User: The target is the Obg domain of the GTPase Obg from Borrelia turicatae.

Target sequence: HTFKDSLNITVSSGSGGAGCVSFLRERFKAKGGPDGGDGGRGGNVVFKVKPDLKTLSFYKNGQKLAANNGKPGMGSRKSGASGEDLVIFVPPNTRVYDVFTDSMLFELQNFDDEVIALKGGRGGLGNVNFKSSTKRTPRFAQPGESGTTLDLRLELVLI

Starting minibinder: DRDAALDEIDELIIQLARRSDDDTLIRLIFIARRGLADEAAAVLQRLNRPDLSDSERRKYRRIYRRTMEALRRLARAIRRLIRRAQ

Computed backbone of the complex, before any changes:
Amino acid sequence: HTFKDSLNITVSSGSGGAGCVSFLRERFKAKGGPDGGDGGRGGNVVFKVKPDLKTLSFYKNGQKLAANNGKPGMGSRKSGASGEDLVIFVPPNTRVYDVFTDSMLFELQNFDDEVIALKGGRGGLGNVNFKSSTKRTPRFAQPGESGTTLDLRLELVLI
Amino acid sequence: DRDAALDEIDELIIQLARRSDDDTLIRLIFIARRGLADEAAAVLQRLNRPDLSDSERRKYRRIYRRTMEALRRLARAIRRLIRRAQ
């Protein structure tokens, strides 16, 4: 038997946050107009070479890793925070395969190489976007887009 | 391009939502828009593989074209609804 520096991981990008349904509060008024802000974007999954890594041993076979979701929008037209990206550090000469299709997705060869493997979902529009003279108090907001999930096999290319 | 199509659709959704009294319709359009966006993202992910066979590339390009056509049909449907709400 030979040792190979190879393992499977499951990675997920973050979902976008929902838009907010919120209304201004004004003195002596029943209800003010909408002020719901947008949701934040979900975090990306990014592969990045870390030059001093020699192996894939930081990860366990079957490990599940996820970027953060974007936060919901807030009142006062405040956007939700974007989700933090998931950065997966690998050595130079790492190949990344889709487990399901057994196809290579990309290869990271050089010290500066960086690949976005999965994009996070867009944040949804808050209710402030839907105000008009005939729609003064919109009671809905757009949901965020879903993140995505991918089962990967990482292989370190050895001579 | 997926992002350009979604920007256009979101602008059309804003215009319709500002005029429409039918909140249920607007929520259904949100669901449709998200579903098509999610499908397009999944297909683009497959198309970005450098080692696709010619047959696989043709397959995923057909699916992507179908999804983009569905997005364009959604945009046209929203435009018709905007005209009716005027």
């Amino acid at each position: 038997h030979t040792f190979k520096d190879s393992l499977n991981i499951t990675v997920s990008s973050g979902s976008g946050g929902a838009g907010c349904v919120s209304f201004l509060r004004e003195r002596f008024k029943a209800k003010g107009g909408p002020d719901g802000g947008d949701g934040g974007r979900g975090g990306n999954v990014v592969f990045k070479v870390k030059p001093d890594l020699k192996t894939l041993s930081f990860y366990k076979n079957g490990q599940k890793l996820a970027a953060n979701n974007g936060k919901p929008g807030m009142g006062s037209r405040k956007s939700g925070a974007s989700g933090e990206d998931l950065v997966i550090f690998v050595p130079p000469n790492t190949r990344v395969y889709d487990v399901f299709t057994d196809s290579m997705l990309f290869e990271l060869q050089n010290f500066d190489d960086e690949v976005i493997a999965l994009k996070g979902g867009r944040g949804g529009l808050g209710n402030v976007n839907f105000k008009s003279s005939t729609k003064r108090t919109p009671r809905f907001a757009q949901p965020g887009e879903s993140g995505t999930t991918l089962d990967l096999r990482l292989e370190l290319v050895l001579i | 391009d997926r992002d350009a199509a979604l920007d256009e659709i979101d602008e059309l959704i804003i215009q319709l939502a500002r005029r429409s009294d039918d909140d249920t319709l607007i929520r259904l359009i949100f669901i449709a828009r998200r579903g098509l966006a999610d499908e397009a993202a999944a297909v683009l992910q497959r198309l970005n593989r450098p080692d696709l066979s010619d047959s696989e590339r043709r397959k995923y390009r057909r699916i992507y074209r179908r999804t983009m056509e569905a997005l364009r049909r959604l945009a046209r449907a929203i435009r018709r609804l905007i005209r009716r709400a005027q």

All structures and binding outcomes here are computed from modelled interfaces, not measured. What does F30I+R49E+D51T do to the binder?

Model: Computed binding goes down sharply, and the starting design remains the incumbent. F30, on binder helix 2, lies against target F130 and the stretch from F140 to P143. In the binder loop after that helix, R49 hydrogen-bonds to target T101 and D51 to the backbone of target M104. The variant has no reliable placement, so the cost of losing the ring cannot be separated from that of altering the loop.

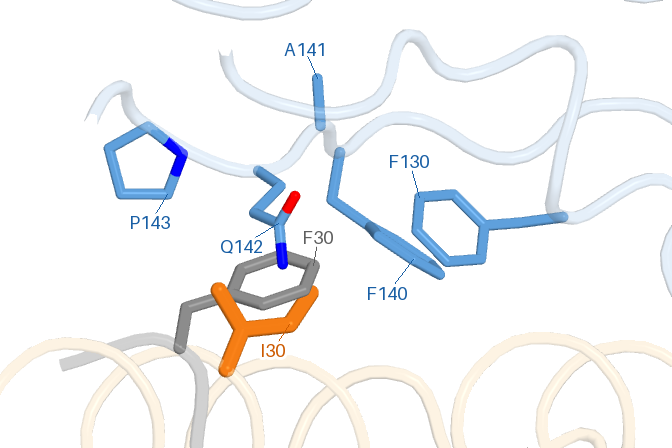
F30I beside target F130 and F140 to P143, with the old side chain gray, the new one orange and target residues blue. In every panel, a dashed line is a polar contact in that particular model; the text follows the consensus of the predictions, so the two can differ.

User: What about A17G+R34K?

Model: Computed binding goes up, making this the incumbent. On helix 2, R34 rested against target P143 and E145. K34 keeps the proline contact and hydrogen-bonds to target S146 and the G144 backbone, so the shorter side chain may fit this loop better. On helix 1, G17 loses most of alanine's contact with target F130 and F140, while binder I13 now reaches F130. Either change could account for the gain.

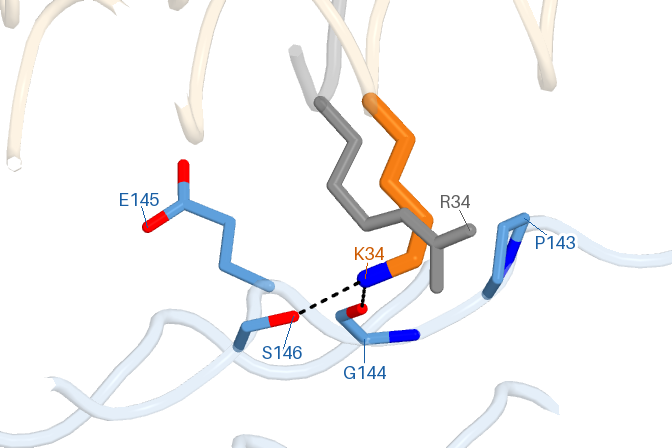
R34K with target P143, G144, E145 and S146.

User: How does R18E+R33F fare?

Model: It sends computed binding far down. R18, at the end of helix 1, hydrogen-bonds to the backbone of target N129 and lies against F130 and S132. Glutamate, whose side chain cannot donate that bond, keeps only the S132 contacts. On helix 2, F33 gives up a salt bridge to target E145 and merely grazes Q142. Both losses may matter.

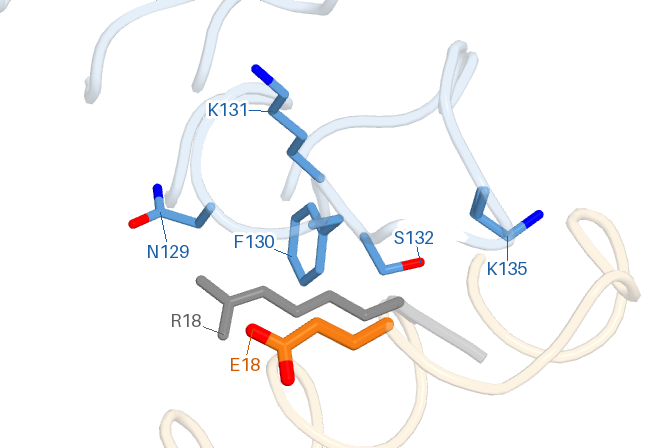
R18E near target N129 to S132 and K135.

User: And R2Y+R33H+K34F?

Model: Computed binding drops steeply. In the incumbent, binder R2 and R33 both pair with target E145, and K34 donates hydrogen bonds on either side of it. The changes strip positive charge from around this acidic residue and put rings in its place. That is a plausible cause, though the variant's position is too uncertain to show new contacts.

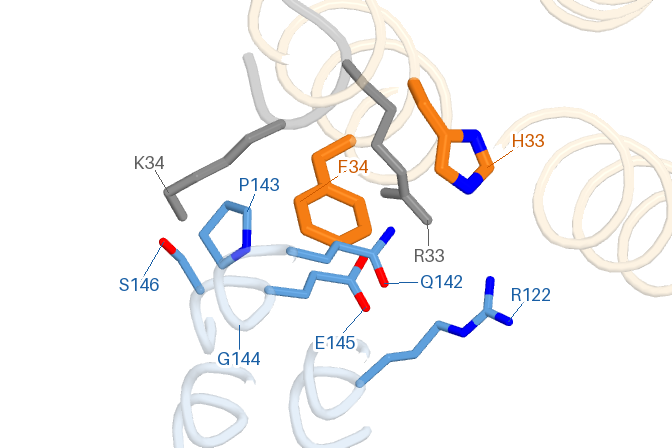
K34F and R33H with target R122 and Q142 to S146.

User: What happens with L6M+R18E?

Model: Computed binding goes down a long way, and no dependable pose emerges. On helix 1, L6 had leaned on target R122, while R18 held the target's N129 to S132 segment. Both designs containing R18E do badly, which casts suspicion on the charge reversal, but neither tests it alone.

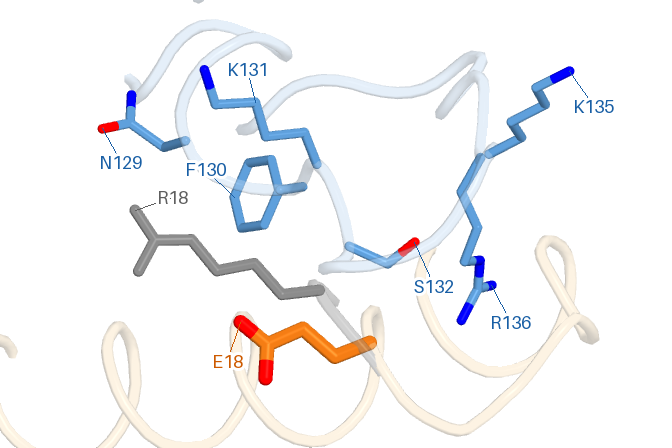
R18E beside target N129 to S132, K135 and R136.

User: What comes of R46M+D51G?

Model: Computed binding rises, and both changes carry forward. R46 on helix 2 only brushed target D98, whereas methionine settles against target F100, a suitable partner for a nonpolar side chain. In the binder loop, G51 gives up most of aspartate's contact with target S103. Farther away, binder D3 regains a salt bridge to target R122. The new hydrophobic contact or a more flexible loop could be responsible.

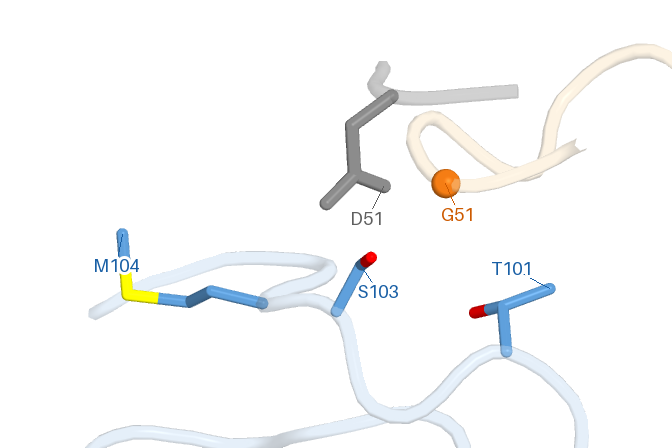
D51G with target T101, S103 and M104.

User: How about I14V+R33Q?

Model: Computed binding is about level, so the incumbent stays. The smaller V14 on helix 1 still touches target F130, with N129 replacing L125 as its other neighbor. Q33 exchanges the salt bridge to target E145 for a hydrogen bond to Q142, and no longer puts a positive charge near target R122. These gains and losses may cancel.

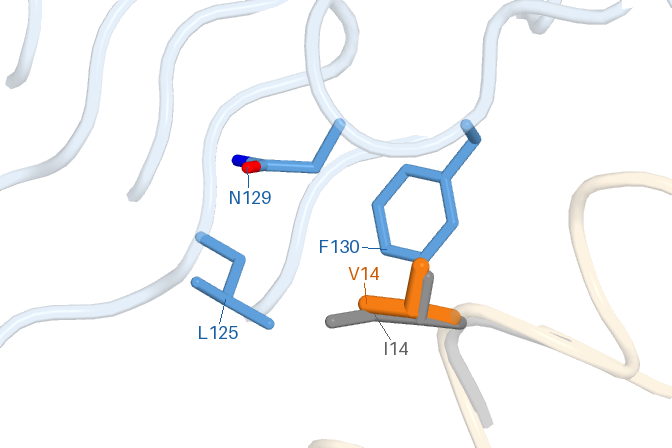
I14V with target L125, N129 and F130.

User: What does R2E+I14F+K34P do?

Model: Computed binding falls heavily, and the binder cannot be placed with confidence. Each change has a possible cost. E2 puts an acid where arginine paired with target E145, and F14 adds bulk where isoleucine met target L125 and F130. P34 removes lysine's hydrogen bonds to target G144 and S146 and may kink helix 2.

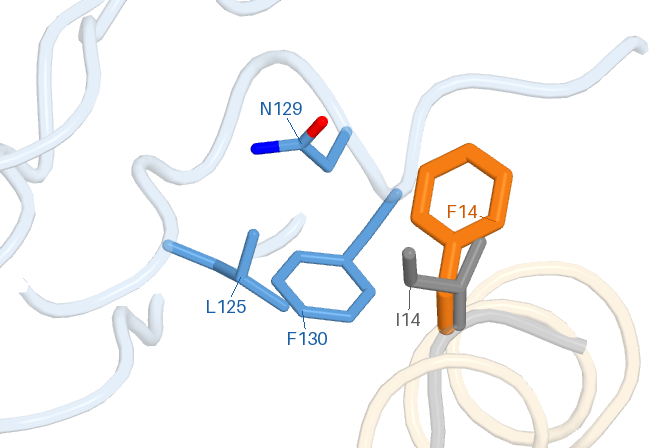
I14F laid onto the incumbent's pose, beside target L125, N129 and F130.

User: And I26V+F30M?

Model: There is little change in computed binding, and neither is kept. Both sit on helix 2, where V26 still meets target F140. M30 preserves the ring's contacts with target F130 and F140 to Q142, losing only P143. A flexible hydrophobic side chain can apparently cover much of this patch.

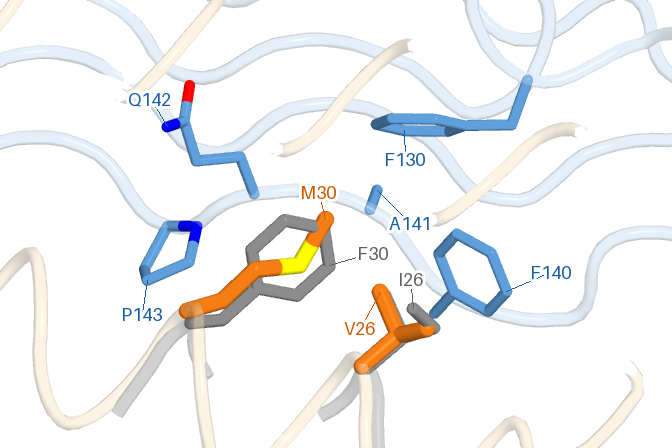
F30M and I26V against target F130 and F140 to P143.

User: What is the result of R18F+E56F?

Model: Computed binding goes far down. F18 touches target S132 but loses the F130 contact and the hydrogen bonds to N129, S132 and T134. Along helix 1, binder L6 and I14 also part from target R122 and L125, respectively. Position 56 on helix 3 has no lasting target contact before or after, so losing R18 is the likelier cause.

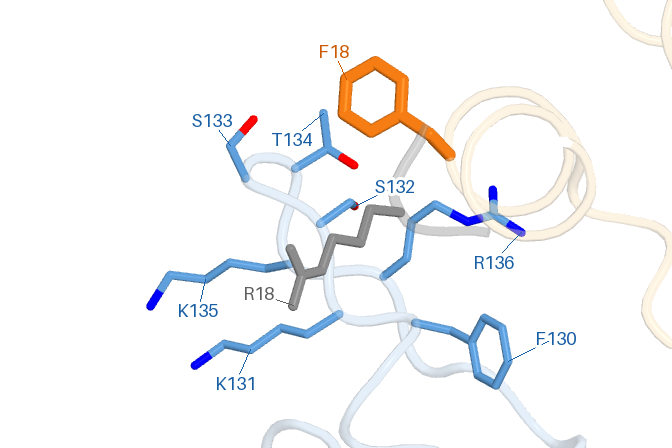
R18F alongside target F130 to R136.

User: What about D10L+I14R+R49Y?

Model: Computed binding goes up, and this design becomes the incumbent. L10 trades a hydrogen bond to target Q142 for nonpolar contact with F130. R14 also lies against that ring and adds a hydrogen bond to the target N129 backbone. In the binder loop, R49 had paired with target D98 beside F100 and T101. Y49 instead nestles among target L105, F106, A117 and L150 and hydrogen-bonds to the A117 backbone, a setting that suits a ring with a polar tip.

The pose shifts as well: binder G51 now makes a backbone-to-backbone hydrogen bond with target L105, while binder D7 loses its salt bridge to target R122. Better hydrophobic packing may explain the gain, but no single change can take the credit.

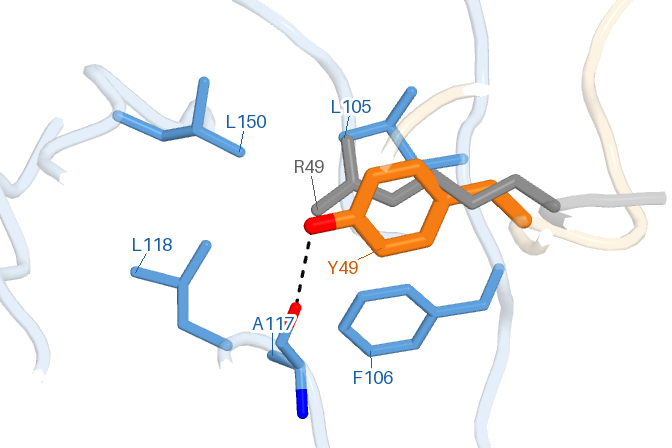
R49Y among target L105, F106, A117, L118 and L150, with the old binder laid onto the new pose.

User: How does Y49R+G51A compare?

Model: It brings computed binding down. R49 returns to target D98, F100 and T101, leaving the hydrophobic patch, and A51 lacks the backbone bond to target L105. The restored salt bridge seems not to repay those losses. This fits a useful role for tyrosine, although G51A may share the blame.

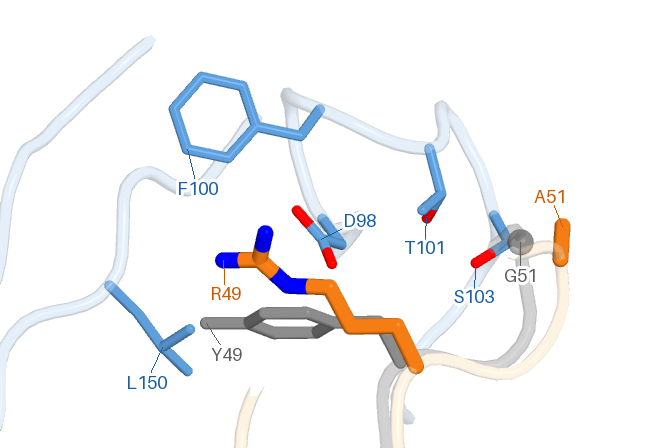
Y49R and G51A near target D98, F100, T101, S103 and L150, with the old binder laid onto the new pose.

User: What happens with R2K+L6V+F30L?

Model: Down goes computed binding, by a wide margin, leaving no trustworthy pose. K2 retains the charge that paired with target E145, and L6 was only skimming that residue. Suspicion therefore falls on F30L, since branched leucine may fit against target F130 and F140 less well than phenylalanine or methionine. The other changes cannot be ruled out.

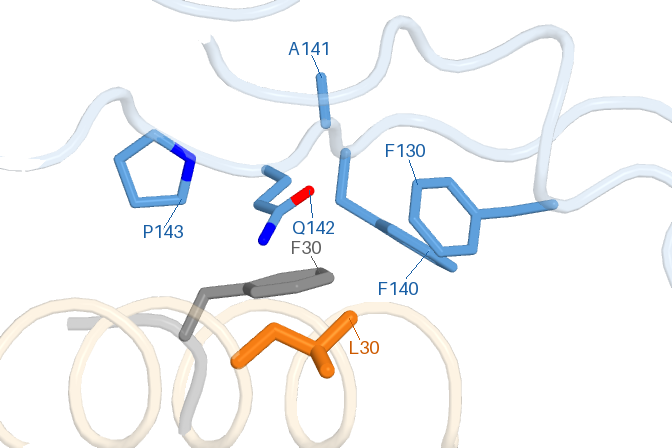
F30L laid onto the incumbent's pose, with target F130 and F140 to P143.

User: And K34S+Q45W?

Model: Computed binding declines sharply. S34 appears too short to make lysine's hydrogen bonds to target G144 and S146. Farther along helix 2, W45 lies against target A117, L118 and L150 but gives up glutamine's bonds to T148 and the K119 backbone. The binder shifts, and its P50, G51 and E56 lose their respective contacts with target F106, L105 and S103, perhaps because tryptophan crowds the area.

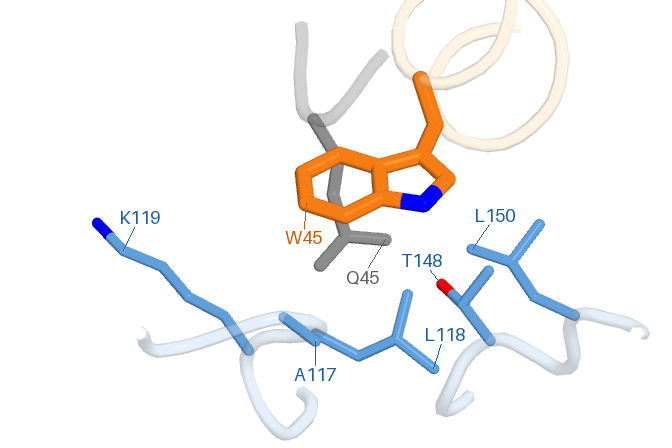
Q45W with target A117, L118, K119, T148 and L150.

User: What does L10F+D21E+Y49I give?

Model: A large fall in computed binding, with the binder's placement unresolved. Isoleucine has neither tyrosine's ring for the patch around target L105 nor its hydroxyl for hydrogen bonding. F10 may also crowd target F130. D21, in the loop between the first two binder helices, only grazed target K135, making it a less obvious cause.

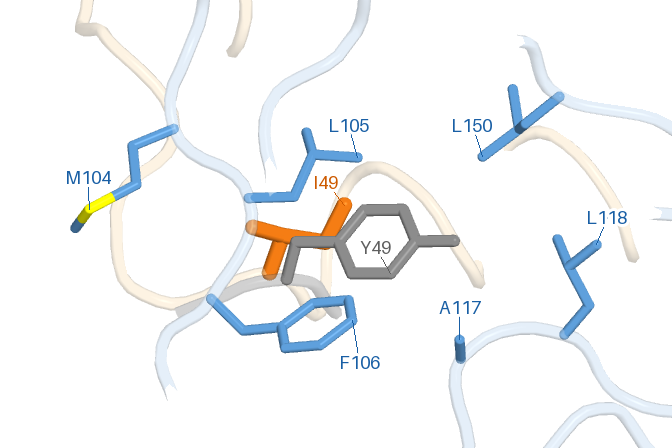
Y49I laid onto the incumbent's pose, among target M104 to F106, A117, L118 and L150.

User: How about R33L+M46L+G51Q?

Model: Computed binding holds roughly steady, and the incumbent is retained. R33 and M46 make only glancing target contacts in this pose, and the leucines make no consistent ones. Q51 keeps the backbone bond to target L105, so that bond does not require glycine. It also adds packing against target M104 to F106, while binder L10 loses touch with target F130.

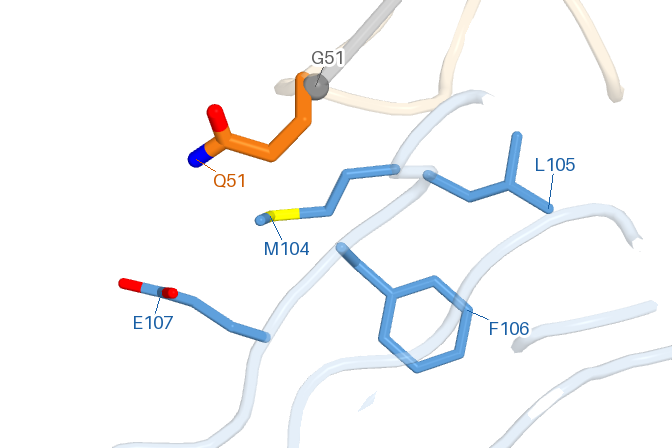
G51Q beside target M104, L105, F106 and E107.

User: What comes of R14I+F30M+E56K?

Model: Computed binding goes down steeply, and no clear pose is predicted. I14 cannot make arginine's hydrogen bond to target N129, and K56 reverses the charge of a residue bonded to target S103. Yet earlier incumbents carried I14, and M30 was tolerated alongside I26V. The shifted pose may have different needs, but the contacts do not settle the cause.

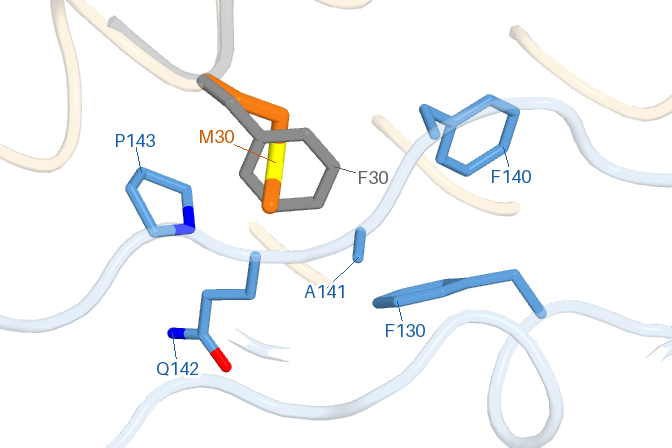
F30M laid onto the incumbent's pose, against target F130 and F140 to P143.

User: Which design is best overall, and what does this target want from a binder?

Model: The best carries D10L+I14R+A17G+R34K+R46M+R49Y+D51G. Its computed binding is far above the starting design's, and its interface is predicted with confidence.

Final sequence: DRDAALDEILELIRQLGRRSDDDTLIRLIFIARKGLADEAAAVLQMLNYPGLSDSERRKYRRIYRRTMEALRRLARAIRRLIRRAQ

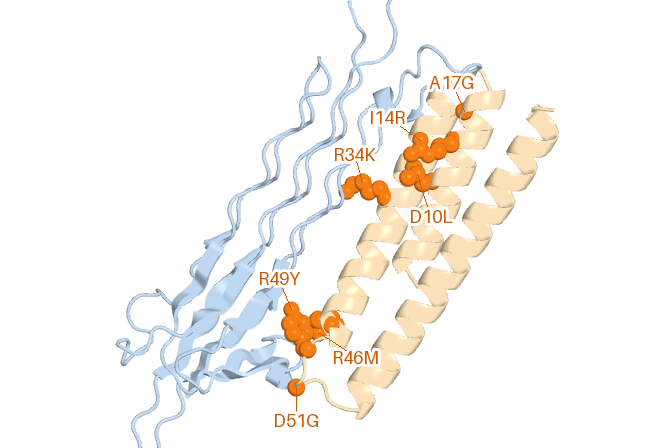
The whole final complex, with the target pale blue, the binder pale orange and side chains that differ from the start as orange spheres.

The predictions favor covering two hydrophobic patches on the target. Around target F130 and F140, binder L10, I26 and F30 supply nonpolar side chains, with phenylalanine the safest choice at 30. Binder R14, R18 and R27 border that patch with packing and hydrogen bonds, and D23 pairs with target K135. At the other patch, formed by target L105, F106, A117 and L150, they favor tyrosine at binder 49, with the backbone at 51 bonded to L105.

Between the patches, the predictions favor polar side chains: binder K34 and D38 for target G144 and S146, Q45 for target K119 and T148, and R2 for target E145. Binder positions 33 and 46 appear more forgiving.

Since the changes always came in groups, the warnings are inferences. The predictions argue against glutamate or phenylalanine at binder 18, branched aliphatic residues at 30, tryptophan at 45, giving up tyrosine at 49, and replacing K34 with a side chain unable to make its hydrogen bonds to the target loop.